Designing a nanobody against a predicted acetyltransferase from Actinomyces

A tryptophan on a loop is the landmark of this site on the target, a predicted acetyltransferase from Actinomyces. Nearby strands offer hydrophobic side chains, bordered by acidic residues and arginines. All structures and effects described here come from computation, not from experiment.

Target sequence: MFADMDGTSTEHLREATAAWVEAALASAEHRIVVVEVDGDVVSCAMARLEHGAPAPSCPSGTSAVIFTVVTRRHARGRGYARRCLEALLEWAADRADRADLQASDQGASLYASLGFAPAAYRSMRRPLDG

Starting nanobody: QVQLVESGGGLVQAGGSLRLSCVVSGSILGILRAGWYRQAPGKQRELVAAITLVGGTKYVDSVKGRFTISKDNAKKTVYLQMNSLKPEDTADYFCNLEFASDEIEEVWGQGTQVTVSS

Numbering is sequential along each chain, not by an antibody scheme. Initially, binder I28, I31 and A34 in CDR1 surround target W20, together with framework K71 and V78. CDR2 meets target V34, E36 and D40, while CDR3 reaches target V70, R72 and R73. Each round mutates the parent sequence, the best design so far, and is compared with it.

1. I104L gives a predicted loss. In the parent sequence, this CDR3 isoleucine rests against target V70 and R72, but the variant cannot be placed reliably. Leucine is equally large and similarly hydrophobic, so the position of the branch may matter. The mutation is dropped.

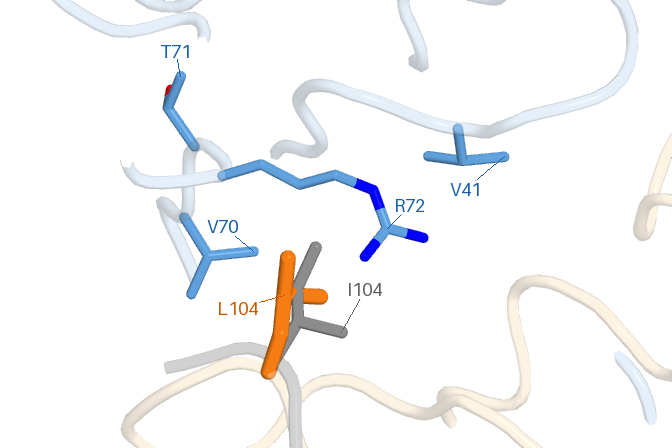
Binder I104L, with the old side chain gray, the new one orange, and target V41, V70, T71 and R72 blue. Throughout, dashed lines are the polar contacts of just the one model drawn; a bond that most other predictions lack is treated as absent in the text.

2. V54F is predicted to be neutral. In CDR2, valine touches target R14, and the larger ring also reaches E15, A16 and V34. However, binder T52 loses its hydrogen bond to target E36 and its contact with V41, which may cancel the benefit. V54 stays.

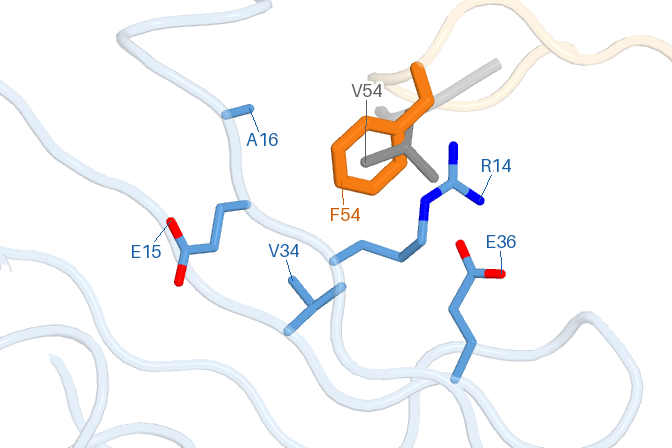
Binder V54F beside target R14, E15, A16 and V34.

3. G26V with L32G brings a large predicted loss and no dependable structure. In the parent's CDR1, G26 only grazes target E22, whereas L32 lies against target V41 and C44. Removing that hydrophobic side chain is a plausible cause, though the mutations are not tested separately. Neither is kept.

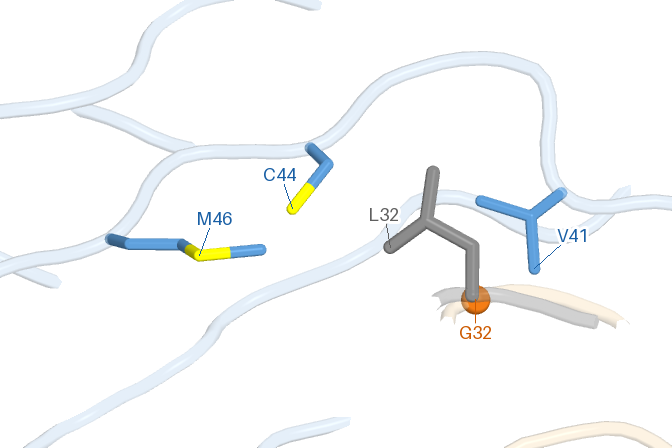
Binder L32G, laid onto the earlier pose, near target V41, C44 and M46.

4. I31M leaves predicted affinity about the same. Both side chains contact target W20 from CDR1. The methionine variant adds a backbone hydrogen bond to W20, perhaps offset by a lost salt bridge between binder K76 and target E22. The parent sequence stands.

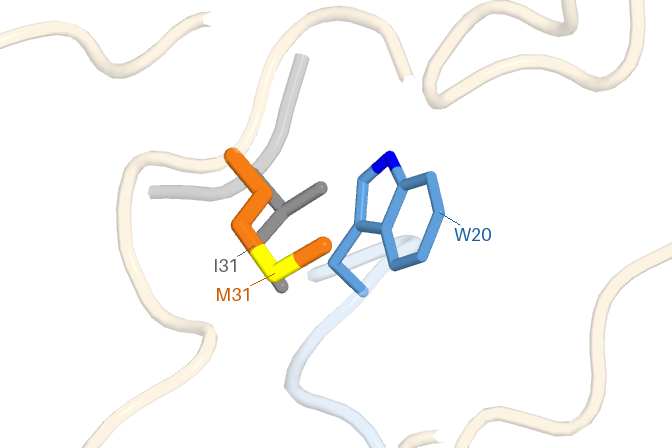
Binder I31M beside target W20.

5. I28Y, G30T and A34I together are predicted to be neutral. Within CDR1, T30 makes fuller contact with target M46 than glycine does, and I34 stays against target W20. Y28, however, only skims target W20 and E22, where isoleucine sits firmly on W20 and V21. The changes seem to balance, and none is retained.

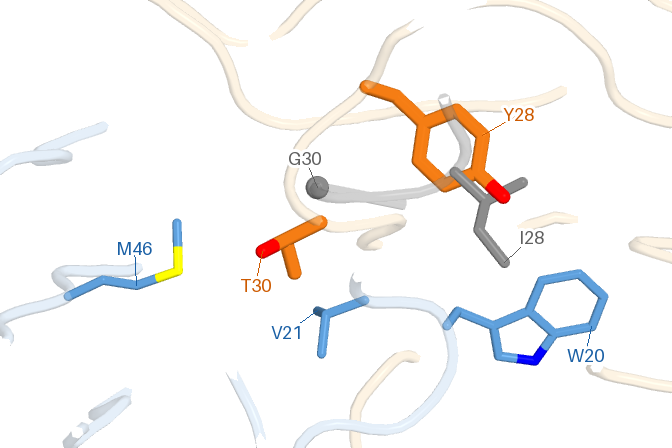
Binder I28Y and G30T near target W20, V21 and M46, with the old binder laid onto the new pose.

6. With I28V and L29S, the nanobody is predicted to bind far more weakly. The original CDR1 pair covers target W20, V21 and F67, while the variant has no trustworthy placement. A small polar serine probably suits V21 and F67 poorly, although its effect is not isolated. Both mutations are discarded.

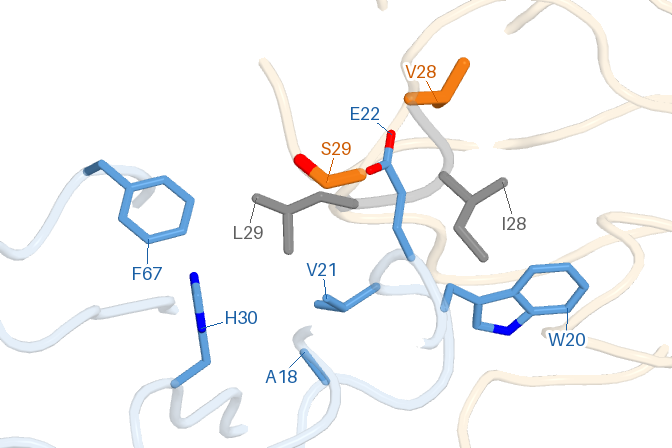
Binder L29S and I28V, laid onto the earlier pose, near target W20, V21 and F67.

7. T52N yields a predicted gain. Like threonine, this CDR2 asparagine hydrogen-bonds to target E36 and touches V41, but it also bonds to the backbone of target G39. Binder K58 gains contacts with target D38 and G39 too. The longer reach of the amide probably helps secure this target loop. The variant becomes the parent sequence.

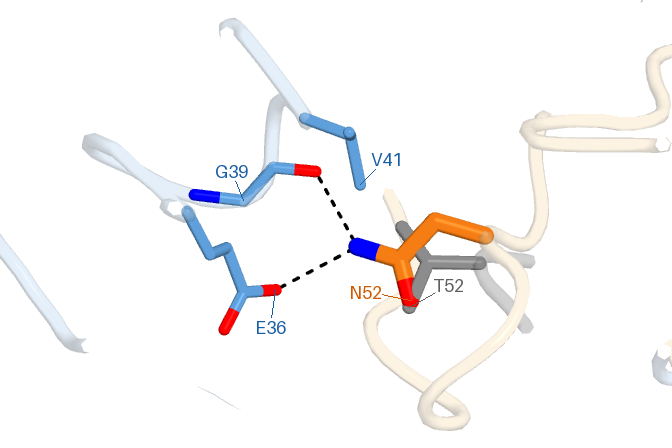
Binder T52N with target E36, G39 and V41.

8. I28V, G56T and S101G are jointly predicted to be beneficial. In CDR2, T56 hydrogen-bonds to target E36, which glycine hardly reaches. The shorter V28 loosens contact with target V21. In CDR3, position 101 remains marginal, while neighbouring A100 settles against target V70. The new hydrogen bond is an appealing explanation, but credit belongs to the set, and all three carry forward.

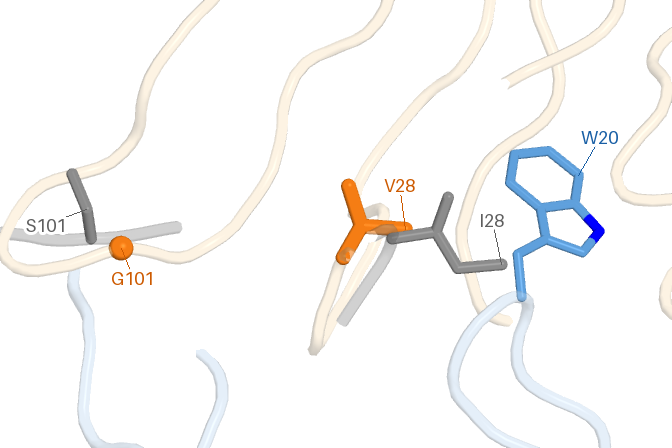
Binder I28V and S101G with target W20, the old binder laid onto the new pose.

9. After V28F, L53Y and I104D, predicted affinity is much lower. In the parent sequence, V28 brushes target W20 and V21, L53 meets target A16, and I104 covers target V70 and R72. No reliable complex emerges for the variant. The rings may crowd the interface, or aspartate may fail to replace a hydrophobic contact. All three are rejected.

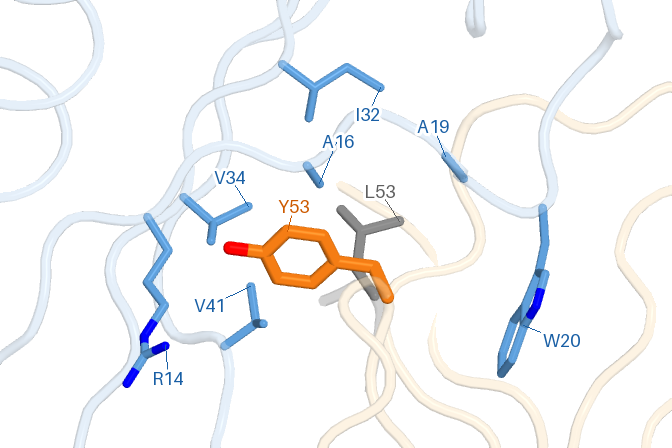
Binder L53Y, laid onto the earlier pose, near target A16, W20, I32 and V34.

10. The R33S and L53I variant is predicted to bind more tightly. R33 in CDR1, initially salt-bridged to target D40, by now only grazes D40 and R72, and serine makes no lasting contact. I53 keeps leucine's contact with target A16 and adds I32, while binder V28 and L32 regain target V21 and V41, respectively. Better hydrophobic fit, removal of an underused charge, or both may be responsible. Both mutations join the parent sequence.

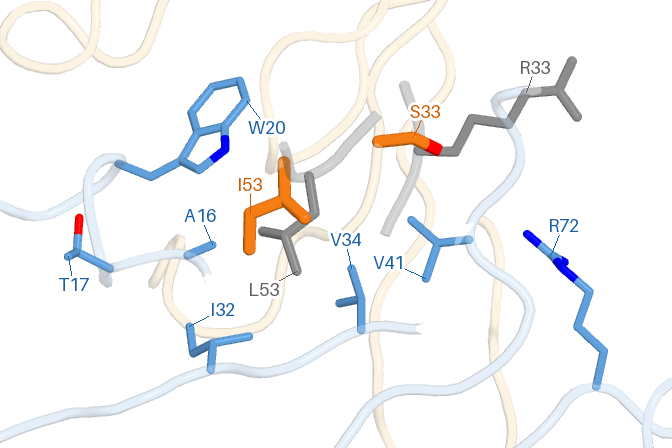
Binder L53I and R33S with target A16, I32, V41 and R72.

11. G30L, A34M and D102E produce no clear predicted change. L30 reaches target V21, I32 and M46, far beyond glycine's light touch on M46. Yet binder V28 loses target W20 and V21, and binder I53 loses target I32, suggesting that leucine merely takes over occupied surface. Binder position 34 still meets target W20, and 102 stays peripheral. None is adopted.

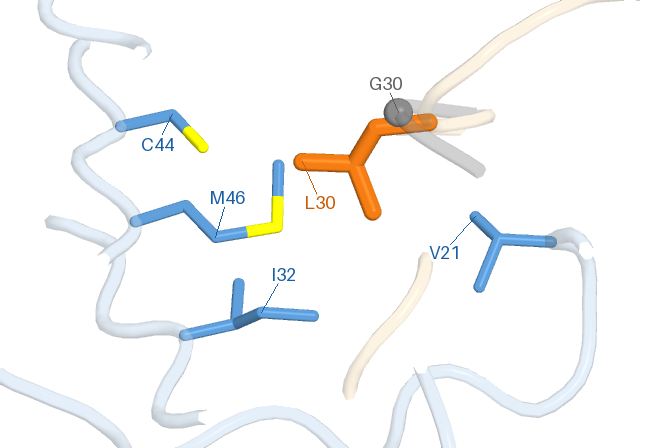
Binder G30L among target V21, I32, C44 and M46.

12. D102E alone is predicted to be neutral. Either acidic side chain in CDR3 scarcely reaches target V70, so extra length with the same charge seems to offer little. D102 remains.

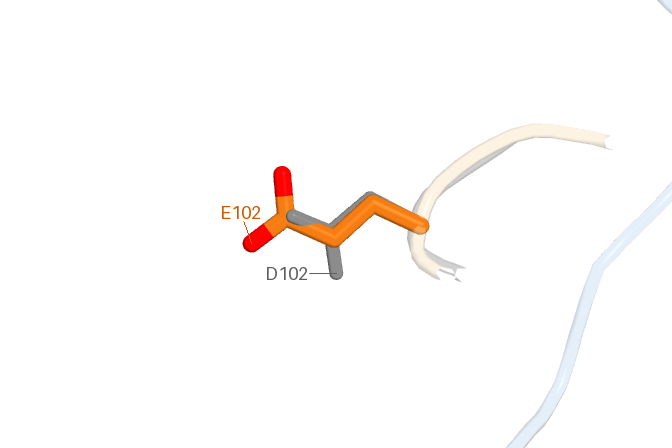
Binder D102E, with no target residue close enough to draw.

13. V28I with I104L is predicted to be deleterious. Before and after, binder position 28 contacts target W20 and V21, and position 104 contacts target V70 and R72, so the contacts do not explain the result. Round 1 makes I104L the likelier cause. The parent sequence is unchanged.

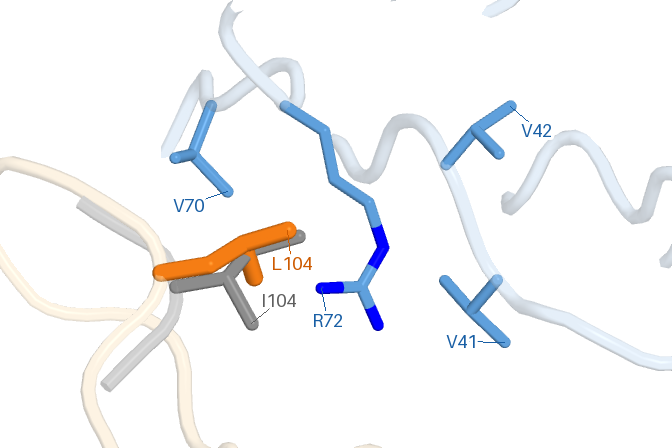
Binder I104L near target V41, V42, V70 and R72.

14. L32E and G101F cause a large predicted loss, leaving the binding geometry unresolved. Glutamate would put a charge where leucine covers target V41 and C44. Phenylalanine would add bulk where glycine just skirts target T68 and V70. Either could be disruptive, and neither is kept.

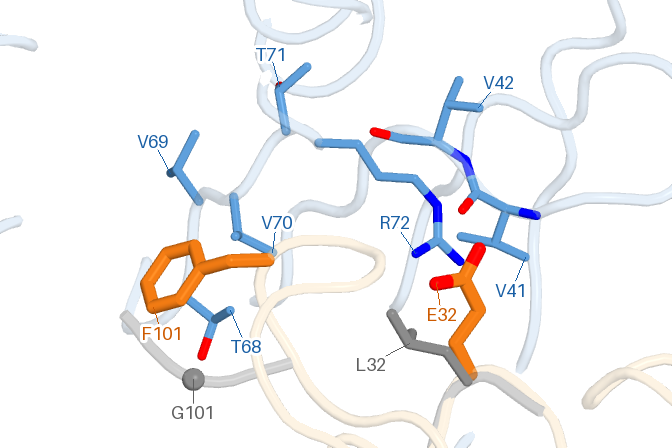
Binder L32E and G101F, laid onto the earlier pose, near target V41, T68 and V70.

15. I31V makes little difference to predicted affinity. Valine preserves the contact with target W20 and adds V21, while binder V28 loses W20. Together with round 4, this suggests that position 31 accepts several hydrophobic shapes. I31 is retained.

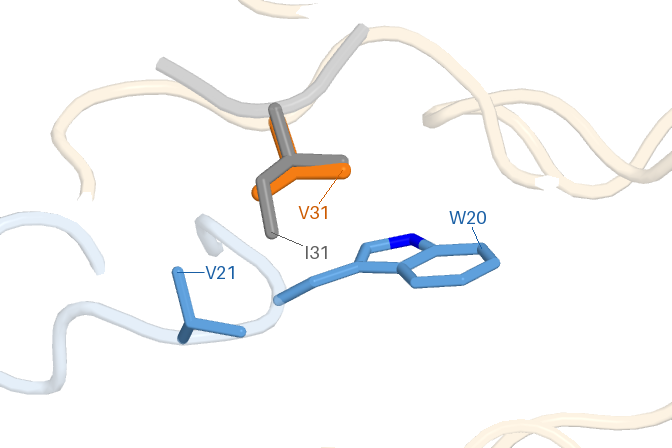
Binder I31V beside target W20 and V21.

The best design is the one from round 10, carrying I28V, R33S, T52N, L53I, G56T and S101G. It shows a large predicted gain over the start, with moderate confidence in the modelled interface.

Final nanobody: QVQLVESGGGLVQAGGSLRLSCVVSGSVLGILSAGWYRQAPGKQRELVAAINIVGTTKYVDSVKGRFTISKDNAKKTVYLQMNSLKPEDTADYFCNLEFAGDEIEEVWGQGTQVTVSS

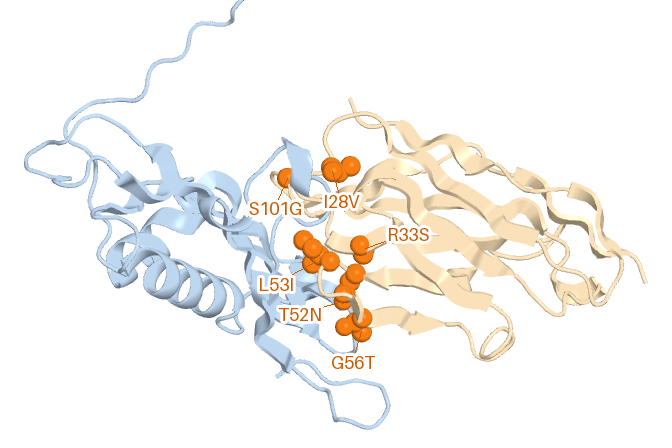
The final complex, with the target pale blue, the binder pale orange, and side chains that differ from the start as orange spheres.

For this target, the predictions favor a mostly aliphatic surround for W20, supplied by binder V28, I31, A34 and V78 with help from K71 and N73. They also favor hydrophobic side chains on the adjoining surface: binder L29 against target F67, L32 against V41 and C44, I53 against A16 and I32, and I104 against V70 and R72.

At target E36 and G39, they favor hydrogen-bonding side chains: binder N52, the only mutation with a predicted benefit on its own, and possibly T56. Complementary charges complete the modelled interface, pairing binder K58 with target D40, E98 with R72, and E103 with R73 and R76.

The predictions argue against leucine at binder position 104. Combined mutations also warn, less specifically, against serine at 29, glycine or glutamate at 32, and aromatic rings at 28 and 53 together with aspartate at 104. Extra bulk at 30 or 54 brings no predicted gain in the variants tried, apparently because new contacts come at the expense of existing ones.